The target was a glyoxalase-like domain protein from Microbacterium. The site centred on a loop and its flanking strands, together with a neighbouring strand and one face of a helix.

Target sequence: MASLVTALDHLQLSVARLDEAVAWYTDVLGFRLLTNYGAYAMLRLEPGLDVMLWEAVDHTPVQVAVDGETKPIFFLKTESFDQLAARLEQEQVRVAGIEDLGFARFLKFYDPSDNFLGAIEFAQDPSAA

Starting antibody Fv: VH: EVQLQQSGAELVKAGASVKLSCPASGLTYTDNVSHWVKQRPEQGLEWIGRILMSTGNTKFDPKFQGKATITADTSSNTAYLQLSSLTSEDTAVYYCARALPPDYEYWGQGTTLTVSS VL: DIQMTQSSSSFSVSLGDRVTITCKATEDIKENLAWYQQKPGSAPRLLISGASTLQTGVPSRFSGSGSGKDYTLSITSLQTEDVATYYCQQQLRSPWTFGGGTKLEIK

Predicted starting complex, target first:
Amino acid sequence: MASLVTALDHLQLSVARLDEAVAWYTDVLGFRLLTNYGAYAMLRLEPGLDVMLWEAVDHTPVQVAVDGETKPIFFLKTESFDQLAARLEQEQVRVAGIEDLGFARFLKFYDPSDNFLGAIEFAQDPSAA
Amino acid sequence: EVQLQQSGAELVKAGASVKLSCPASGLTYTDNVSHWVKQRPEQGLEWIGRILMSTGNTKFDPKFQGKATITADTSSNTAYLQLSSLTSEDTAVYYCARALPPDYEYWGQGTTLTVSS
Amino acid sequence: DIQMTQSSSSFSVSLGDRVTITCKATEDIKENLAWYQQKPGSAPRLLISGASTLQTGVPSRFSGSGSGKDYTLSITSLQTEDVATYYCQQQLRSPWTFGGGTKLEIK
């Protein structure tokens, strides 16, 4: 059966200052700039995630609202959780929390435009048993 | 095919103003960015500014603030560059470009502006 | 403002040469760099964005590399149509400043 939708092509976020956001996403999170169009830019995290950042004067930070709780809009996978956490601290990134649930560790933080993001590191491969 | 056909050459007296146009053909949506670039004779390229066609939001090189005005007409898909208080330093070729996915940029052929005393 | 320097204003080259053009920024531009080609009487053409991303329709003999403040454009087998002036441009922060250009001339 052929699906009518075949892949997630890209995500879009607005940011308050594009220059700051592109520099931050590339330097702190390791995205690669594909193209800066001037009012928006396309970035890539290998493998398989493209993010378009739009500069917006009326930027409103995004998050997932669930019955009075706020949650990150997406989670980025990491294999270097401690290094990422240390880098976020070094860059004075606002961190909402760190959780260790055994099967995975979660790091919740904000980008420079207060968009709510997460990172996840899964525990060692449990299928080795 | 997207094509940018810039307005024709201009000969204008110092102190006057001029408005250069850059209509796009083969392009029907406006979520793209128009850039303007100056090139004086025998010299390099100089970024003037840009406009997001759909919203009219602009940014300029500070040295063109007050000299250049960039506007857009979404119904004709045309970007404009207005230069005021012209001097001999404004004598140049002015290029427009459109930046959009998936093809990064399309460029116009350039408009030659000559400012006479 | 971030300034861009291309140390060589011109090169004398022969067909088939491997040519390397350099570009230096006054601060770390984090690979936010574009390379343009301009032939006499024509508009610039974007070759490379993001320091290393080759644009559609640009021959594979062109490549870009670099990080921090130092970037290069390479042509691995110069063709007649590659004789032009090449400009770098930083796109990290407004204003998007160009380098002074490097002209390739056939000797």
């Amino acid at each position: 059966m052929a699906s009518l939708v075949t892949a997630l092509d890209h995500l879009q976020l607005s940011v308050a200052r594009l220059d700051e956001a592109v520099a931050w996403y590339t330097d702190v999170l390791g995205f690669r700039l594909l193209t800066n169009y001037g009012a928006y830019a396309m970035l890539r995290l290998e493998p398989g995630l493209d993010v378009m950042l739009w500069e917006a004067v009326d930027h409103t930070p995004v998050q997932v609202a669930v019955d009075g709780e706020t949650k990150p809009i997406f989670f980025l996978k990491t294999e270097s959780f401690d290094q990422l956490a240390a880098r976020l601290e070094q860059e004075q990134v606002r961190v909402a929390g760190i959780e260790d649930l055994g099967f995975a560790r979660f790091l919740k933080f904000y980008d420079p435009s207060d968009n709510f993001l997460g990172a996840i590191e899964f525990a060692q491969d449990p299928s080795a048993a | 095919e997207v094509q940018l056909q810039q307005s024709g050459a201009e000969l204008v007296k110092a102190g006057a103003s001029v408005k250069l146009s850059c209509p796009a053909s083969g392009l029907t949506y406006t979520d793209n960015v128009s850039h303007w670039v100056k090139q004086r004779p025998e010299q390099g390229l100089e970024w003037i500014g840009r406009i997001l066609m759909s919203t009219g939001n602009t940014k300029f090189d500070p040295k063109f603030q007050g000299k250049a005005t960039i506007t857009a007409d979404t119904s004709s898909n045309t970007a404009y560059l207005q230069l005021s208080s012209l001097t001999s330093e404004d004598t140049a070729v002015y290029y427009c470009a459109r930046a959009l996915p998936p093809d990064y940029e399309y460029w116009g052929q350039g408009t030659t502006l000559t400012v006479s005393s | 403002d971030i300034q861009m320097t291309q140390s060589s204003s011109s090169f004398s080259v022969s067909l088939g040469d491997r040519v390397t053009i350099t570009c230096k920024a006054t601060e770390d531009i984090k690979e936010n760099l574009a390379w343009y080609q301009q032939k006499p009487g024509s508009a610039p053409r974007l070759l490379i964005s993001g320091a290393s991303t080759l644009q559609t329709g640009v021959p594979s003999r062109f490549s870009g590399s670099g990080s921090g403040k130092d970037y290069t454009l390479s042509i691995t087998s110069l063709q007649t149509e590659d004789v032009a002036t090449y400009y770098c441009q930083q796109q990290l922060r407004s204003p998007w400043t160009f380098g002074g250009g490097t002209k390739l001339e056939i000797k």

All structures and outcomes described here were computed predictions, and binding was never measured. Antibody residues carry the prefix HC (heavy chain) or LC (light chain) and are numbered sequentially along each chain, not by an antibody scheme. Residues without a prefix belong to the target.

In the starting model, the heavy chain and LC Trp96 surrounded the target segment from Tyr37 to Tyr40, while other light-chain residues reached the preceding strand and the helix bearing Asp19 and Asp27. Each mutant was built from, and compared with, the current lead, initially this design.

LC S49L was predicted to bind far more weakly. The framework serine had formed hydrogen bonds with Thr35 and the backbone of Leu34. Leucine is bulkier and lacks a hydroxyl, so it probably suited this polar strand edge poorly, although the mutant could not be placed reliably on the target.

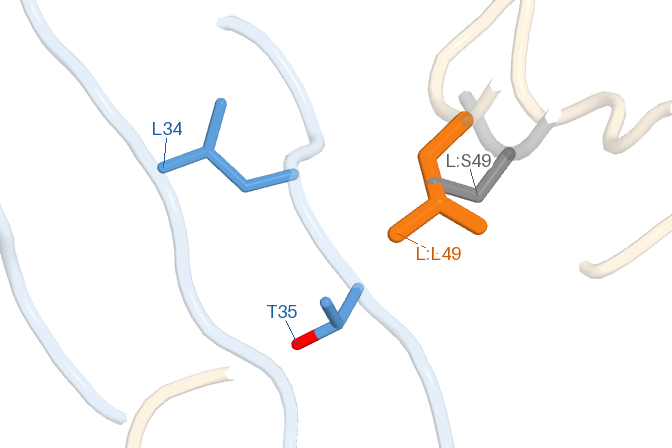
LC S49L is shown beside Leu34 and Thr35, with the old side chain in gray, the new one in orange and target residues in blue. Each close-up shows one of several predicted models, with close polar atoms joined by dashes; only those that persist from model to model count as bonds in the text.

LC N32W, in CDR-L1, decreased predicted affinity. Asparagine had rested against Leu33, and tryptophan extended this contact to Leu34 and Thr35. However, LC Ser49 lost its hydrogen bonds to those same residues, and LC Lys30 no longer lay against Asp27. The large ring apparently displaced more useful interactions than it supplied.

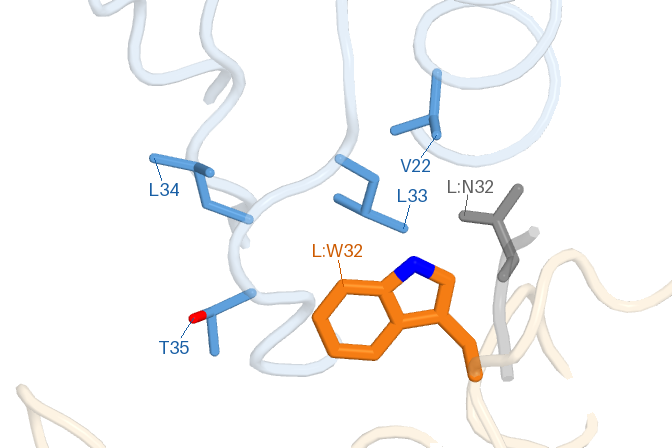
LC N32W is shown with Val22, Leu33, Leu34 and Thr35.

HC Y104T, in CDR-H3, was predicted to impair binding. The tyrosine had only grazed Tyr37, and threonine made no persistent contact. So marginal a contact did not readily explain the result; the ring may instead have supported the shape of CDR-H3.

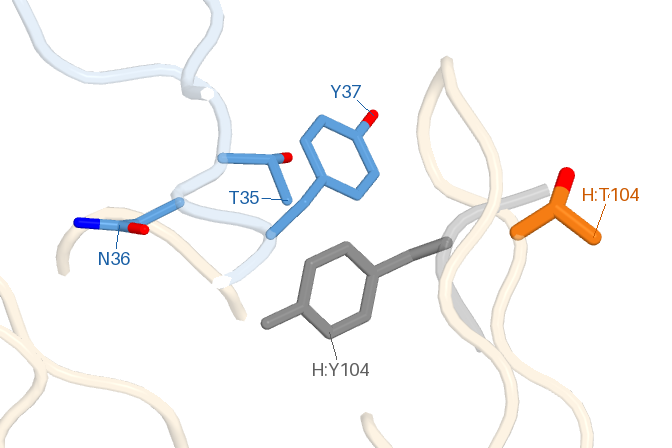
HC Y104T is shown with Thr35, Asn36 and Tyr37.

HC P101F was predicted to bind more tightly and became the current lead. The CDR-H3 proline had lain against Tyr40 and Met52. Phenylalanine kept the Met52 contact, reached Met42 and formed a hydrogen bond to Tyr40 through its backbone. Methionines fit well around aromatic rings, and replacing proline frees a backbone NH, so both side chain and main chain may have contributed.

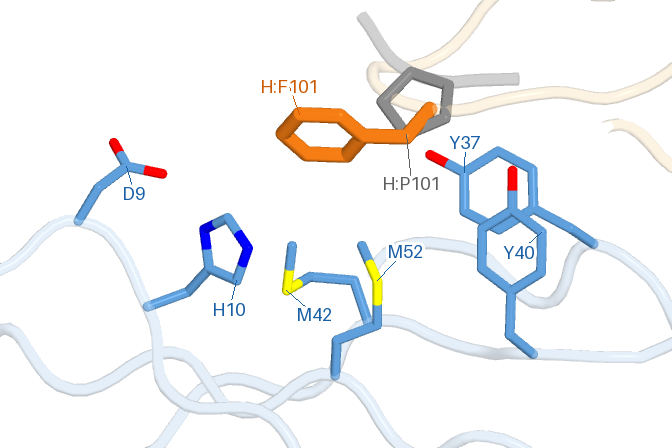
HC P101F is shown among His10, Tyr37, Tyr40, Met42 and Met52.

HC F101R decreased predicted affinity sharply. Whereas phenylalanine had engaged Tyr40, Met42 and Met52, the arginine mutant yielded no dependable binding geometry. A likely reason was the cost of placing a charge against the nonpolar methionine patch.

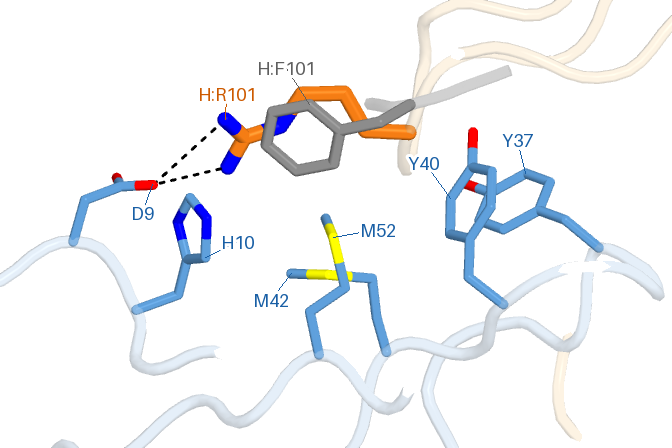
HC F101R is shown among His10, Tyr37, Tyr40, Met42 and Met52.

HC L52P + HC L100K + LC L92W left predicted affinity essentially unchanged and was not carried forward. In CDR-H2, HC Pro52 kept the leucine's contact with Ala39 but gave up Tyr40 and Trp54. HC Lys100, like the leucine before it, only brushed Tyr37 and Tyr40. In CDR-L3, LC Trp92 exchanged a faint contact with Asp19 for packing against Ala23. Elsewhere, HC Phe101 settled against Tyr40 and LC Thr53 engaged Arg32 and Leu34, while LC Ser94 lost its backbone hydrogen bond to Asp19. Gains and losses may have cancelled.

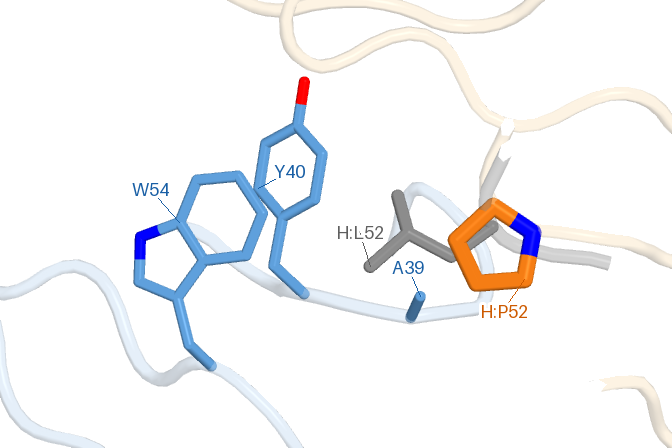
HC L52P is shown with Ala39, Tyr40 and Trp54.

HC R50V + LC T53W + LC L92H was far inferior by the score. In CDR-H2, HC Arg50 had lain across Gly38 and Ala39, hydrogen-bonded to the Gly38 backbone and formed a salt bridge with Glu55; valine retained only the packing against Gly38. LC Trp53, in CDR-L2, traded a slight contact with Arg32 for one with Leu34, and LC His92 met Ala23 instead of skimming Asp19. Loss of the arginine's polar interactions was the most plausible cause, although it was not tested alone.

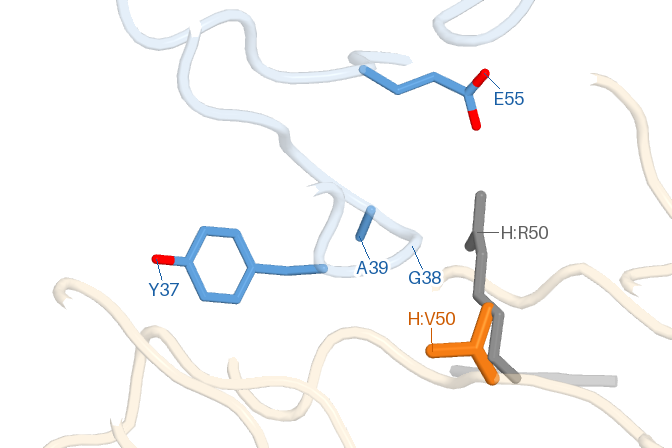
HC R50V is shown with Tyr37, Gly38, Ala39 and Glu55.

HC N32D + HC D103N + LC S94A was about equal by the score and was not retained. HC Asn103 preserved the aspartate's hydrogen bond to Thr35, suggesting that this CDR-H3 contact did not need a charge. HC Asp32, in CDR-H1, lost a marginal contact with Tyr40, and LC Ala94, in CDR-L3, lost the backbone hydrogen bond to Asp19. These losses were perhaps minor, or offset by a new contact between LC Lys30 and Ala23.

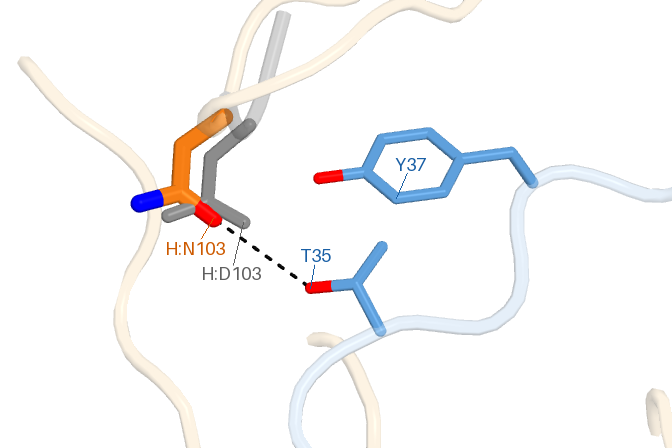
HC D103N is shown with Thr35 and Tyr37.

HC L100G increased predicted affinity and joined HC P101F in the current lead. Both leucine and glycine made only glancing contact with Tyr37 and Tyr40. The differences lay nearby: HC Phe101 now packed against Tyr40 and HC Asp103 against Thr35, although HC Pro102 lost a backbone hydrogen bond to Tyr37. Glycine's small size and conformational freedom may have let CDR-H3 seat more closely.

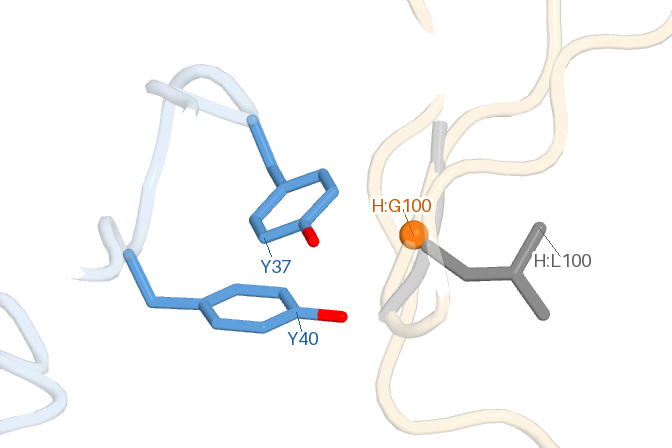
HC L100G is shown with Tyr37 and Tyr40.

HC L52S + HC F101S + LC R93V was predicted to bind much more weakly. HC Ser52 scarcely reached Ala39 and Trp54, whereas leucine had covered both, along with Tyr40. HC Ser101 kept the Tyr37 contact and the backbone hydrogen bond but lost the packing against Tyr40, Met42 and Met52. LC Val93, in CDR-L3, touched Asp19 as arginine had. Hydrogen bonds from LC Lys30 to Thr26 and from the LC Leu92 backbone to Asn36 disappeared, while the HC Asp103 backbone gained one to Tyr37. Reduced hydrophobic contact probably dominated.

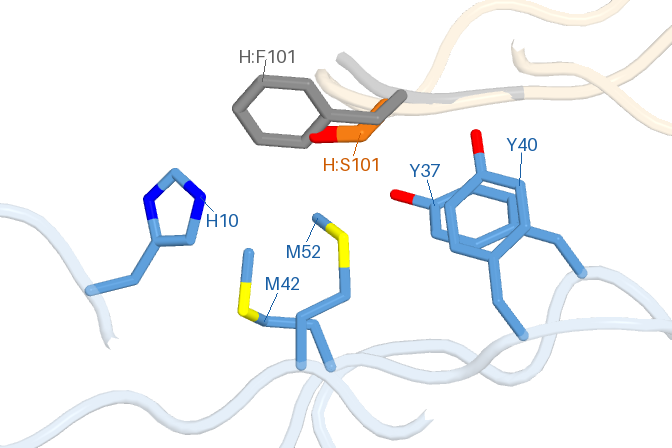
The HC F101S component is shown with His10, Tyr37, Tyr40, Met42 and Met52.

HC F101S alone was predicted to impair binding severely, so this mutation could have accounted for the preceding result. Serine again kept the backbone hydrogen bond without covering Tyr40, Met42 or Met52. HC Asp103 also stopped packing against Thr35, and LC Lys30 lost its bond to Thr26. The value of phenylalanine therefore appeared to lie mainly in its ring.

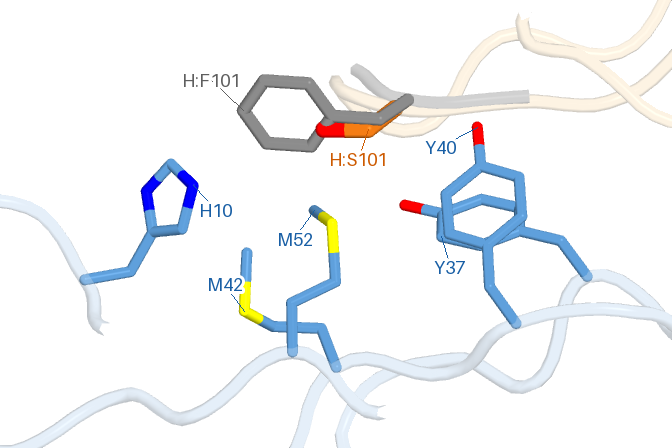
HC F101S is shown with His10, Tyr37, Tyr40, Met42 and Met52.

HC N32H + HC A99L + LC Q91K was predicted to improve binding, and all three mutations entered the current lead. In CDR-H3, HC Leu99 pressed against Tyr37, which alanine had hardly reached in the previous lead. In CDR-L3, LC Lys91 hydrogen-bonded to Asn36 through its backbone, where glutamine had by then only skimmed Leu33 and Asn36. HC His32 lost the asparagine's faint contact with Tyr40. Elsewhere, HC Val33 met Gly38, and hydrogen bonds formed between the HC Pro102 backbone and Tyr37 and between LC Ser94 and Asp19, while HC Asp103 lost its interactions with Thr35 and Tyr37. Better enclosure of Tyr37 may have helped, but no single mutation could be credited.

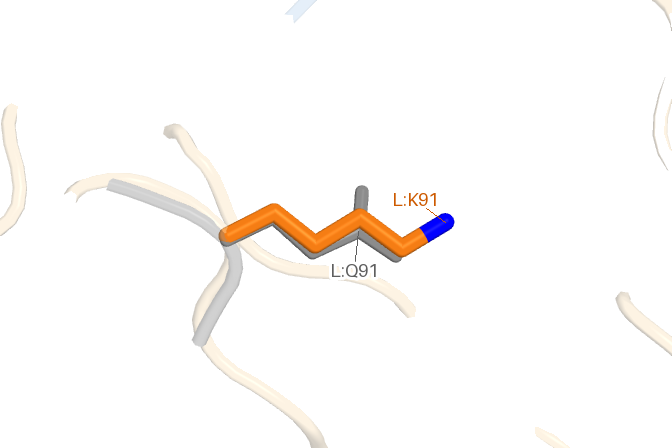
LC Q91K is shown alone, with no target residue near enough to be drawn.

HC L99R was inferior by the score. Arginine replaced the packing against Tyr37 with a hydrogen bond to the Asn36 backbone, and LC Lys91 lost its own bond to Asn36. The mutant thus seemed to swap one polar contact for another while giving up a nonpolar partner for the tyrosine ring.

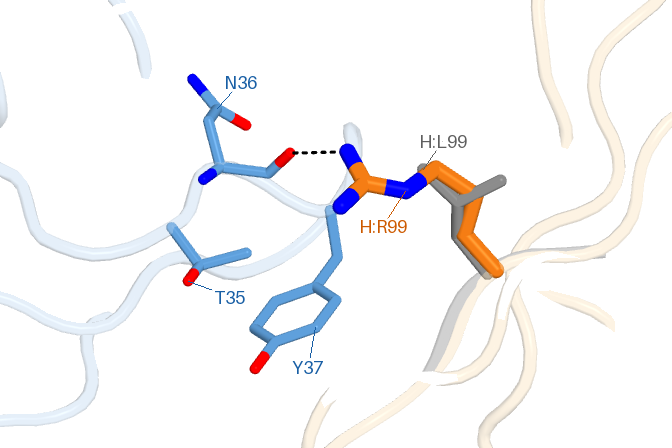
HC L99R is shown with Thr35, Asn36 and Tyr37.

HC N57S + HC G100L + LC R93K decreased predicted affinity. HC Ser57, in CDR-H2, lost slight contacts with Glu55, Ala56 and Val57, and LC Lys93 stayed against Asp19. HC Leu100 was as peripheral as glycine, but HC Phe101 lost both its packing and its hydrogen bond with Tyr40. A salt bridge between HC Lys59 and Asp19 also broke. The result was consistent with the earlier benefit of HC Gly100, although the other mutations may have contributed.

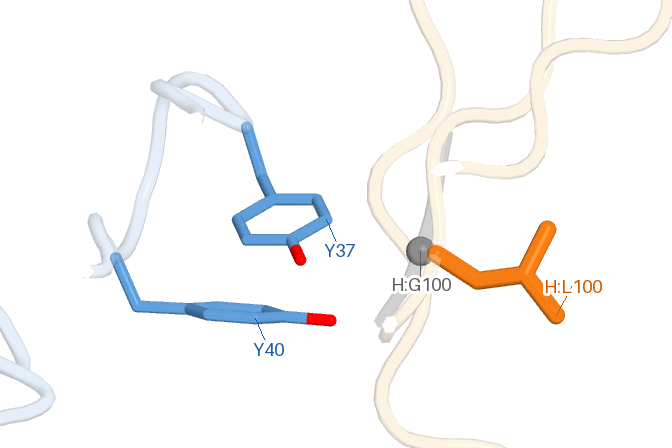
HC G100L is shown with Tyr37 and Tyr40.

The best design overall was HC N32H + HC A99L + HC L100G + HC P101F + LC Q91K. It was predicted to bind far more tightly than the starting Fv, and its interface was modelled with confidence.

Final sequence: VH: EVQLQQSGAELVKAGASVKLSCPASGLTYTDHVSHWVKQRPEQGLEWIGRILMSTGNTKFDPKFQGKATITADTSSNTAYLQLSSLTSEDTAVYYCARLGFPDYEYWGQGTTLTVSS VL: DIQMTQSSSSFSVSLGDRVTITCKATEDIKENLAWYQQKPGSAPRLLISGASTLQTGVPSRFSGSGSGKDYTLSITSLQTEDVATYYCQQKLRSPWTFGGGTKLEIK

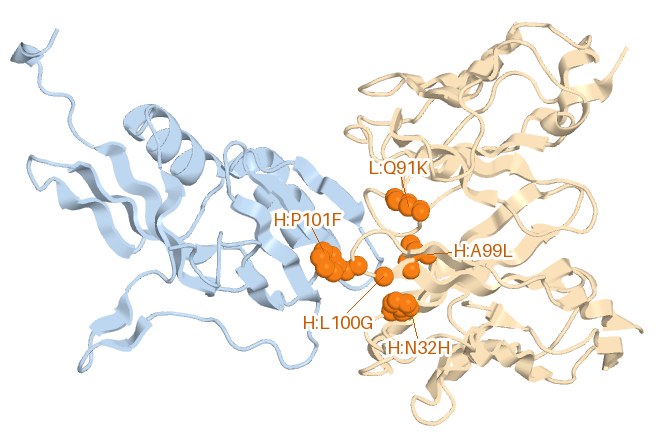
The final complex is shown with the target in pale blue, the binder in pale orange and side chains that differ from the start as orange spheres.

Taken together, the predictions favoured a binder that enclosed the Asn36 to Tyr40 segment and covered the adjacent methionines. The clearest preferences lay in CDR-H3: an aromatic ring at HC 101 against Tyr37, Tyr40, Met42 and Met52, glycine at HC 100, a nonpolar side chain such as leucine at HC 99 against Tyr37, and tyrosine retained at HC 104. Around this core, the favoured models kept HC Val33, HC Leu52 and LC Trp96 as packing partners, HC Arg50 paired with Gly38 and Glu55, and HC Lys59 and LC Lys30 opposite the helix residues Asp19 and Asp27, although none of these was mutated alone. The predictions disfavoured arginine at HC 99 or HC 101, a small polar residue at HC 101, and bulky hydrophobic replacements for LC Asn32 or LC Ser49 along the Leu33 to Thr35 strand.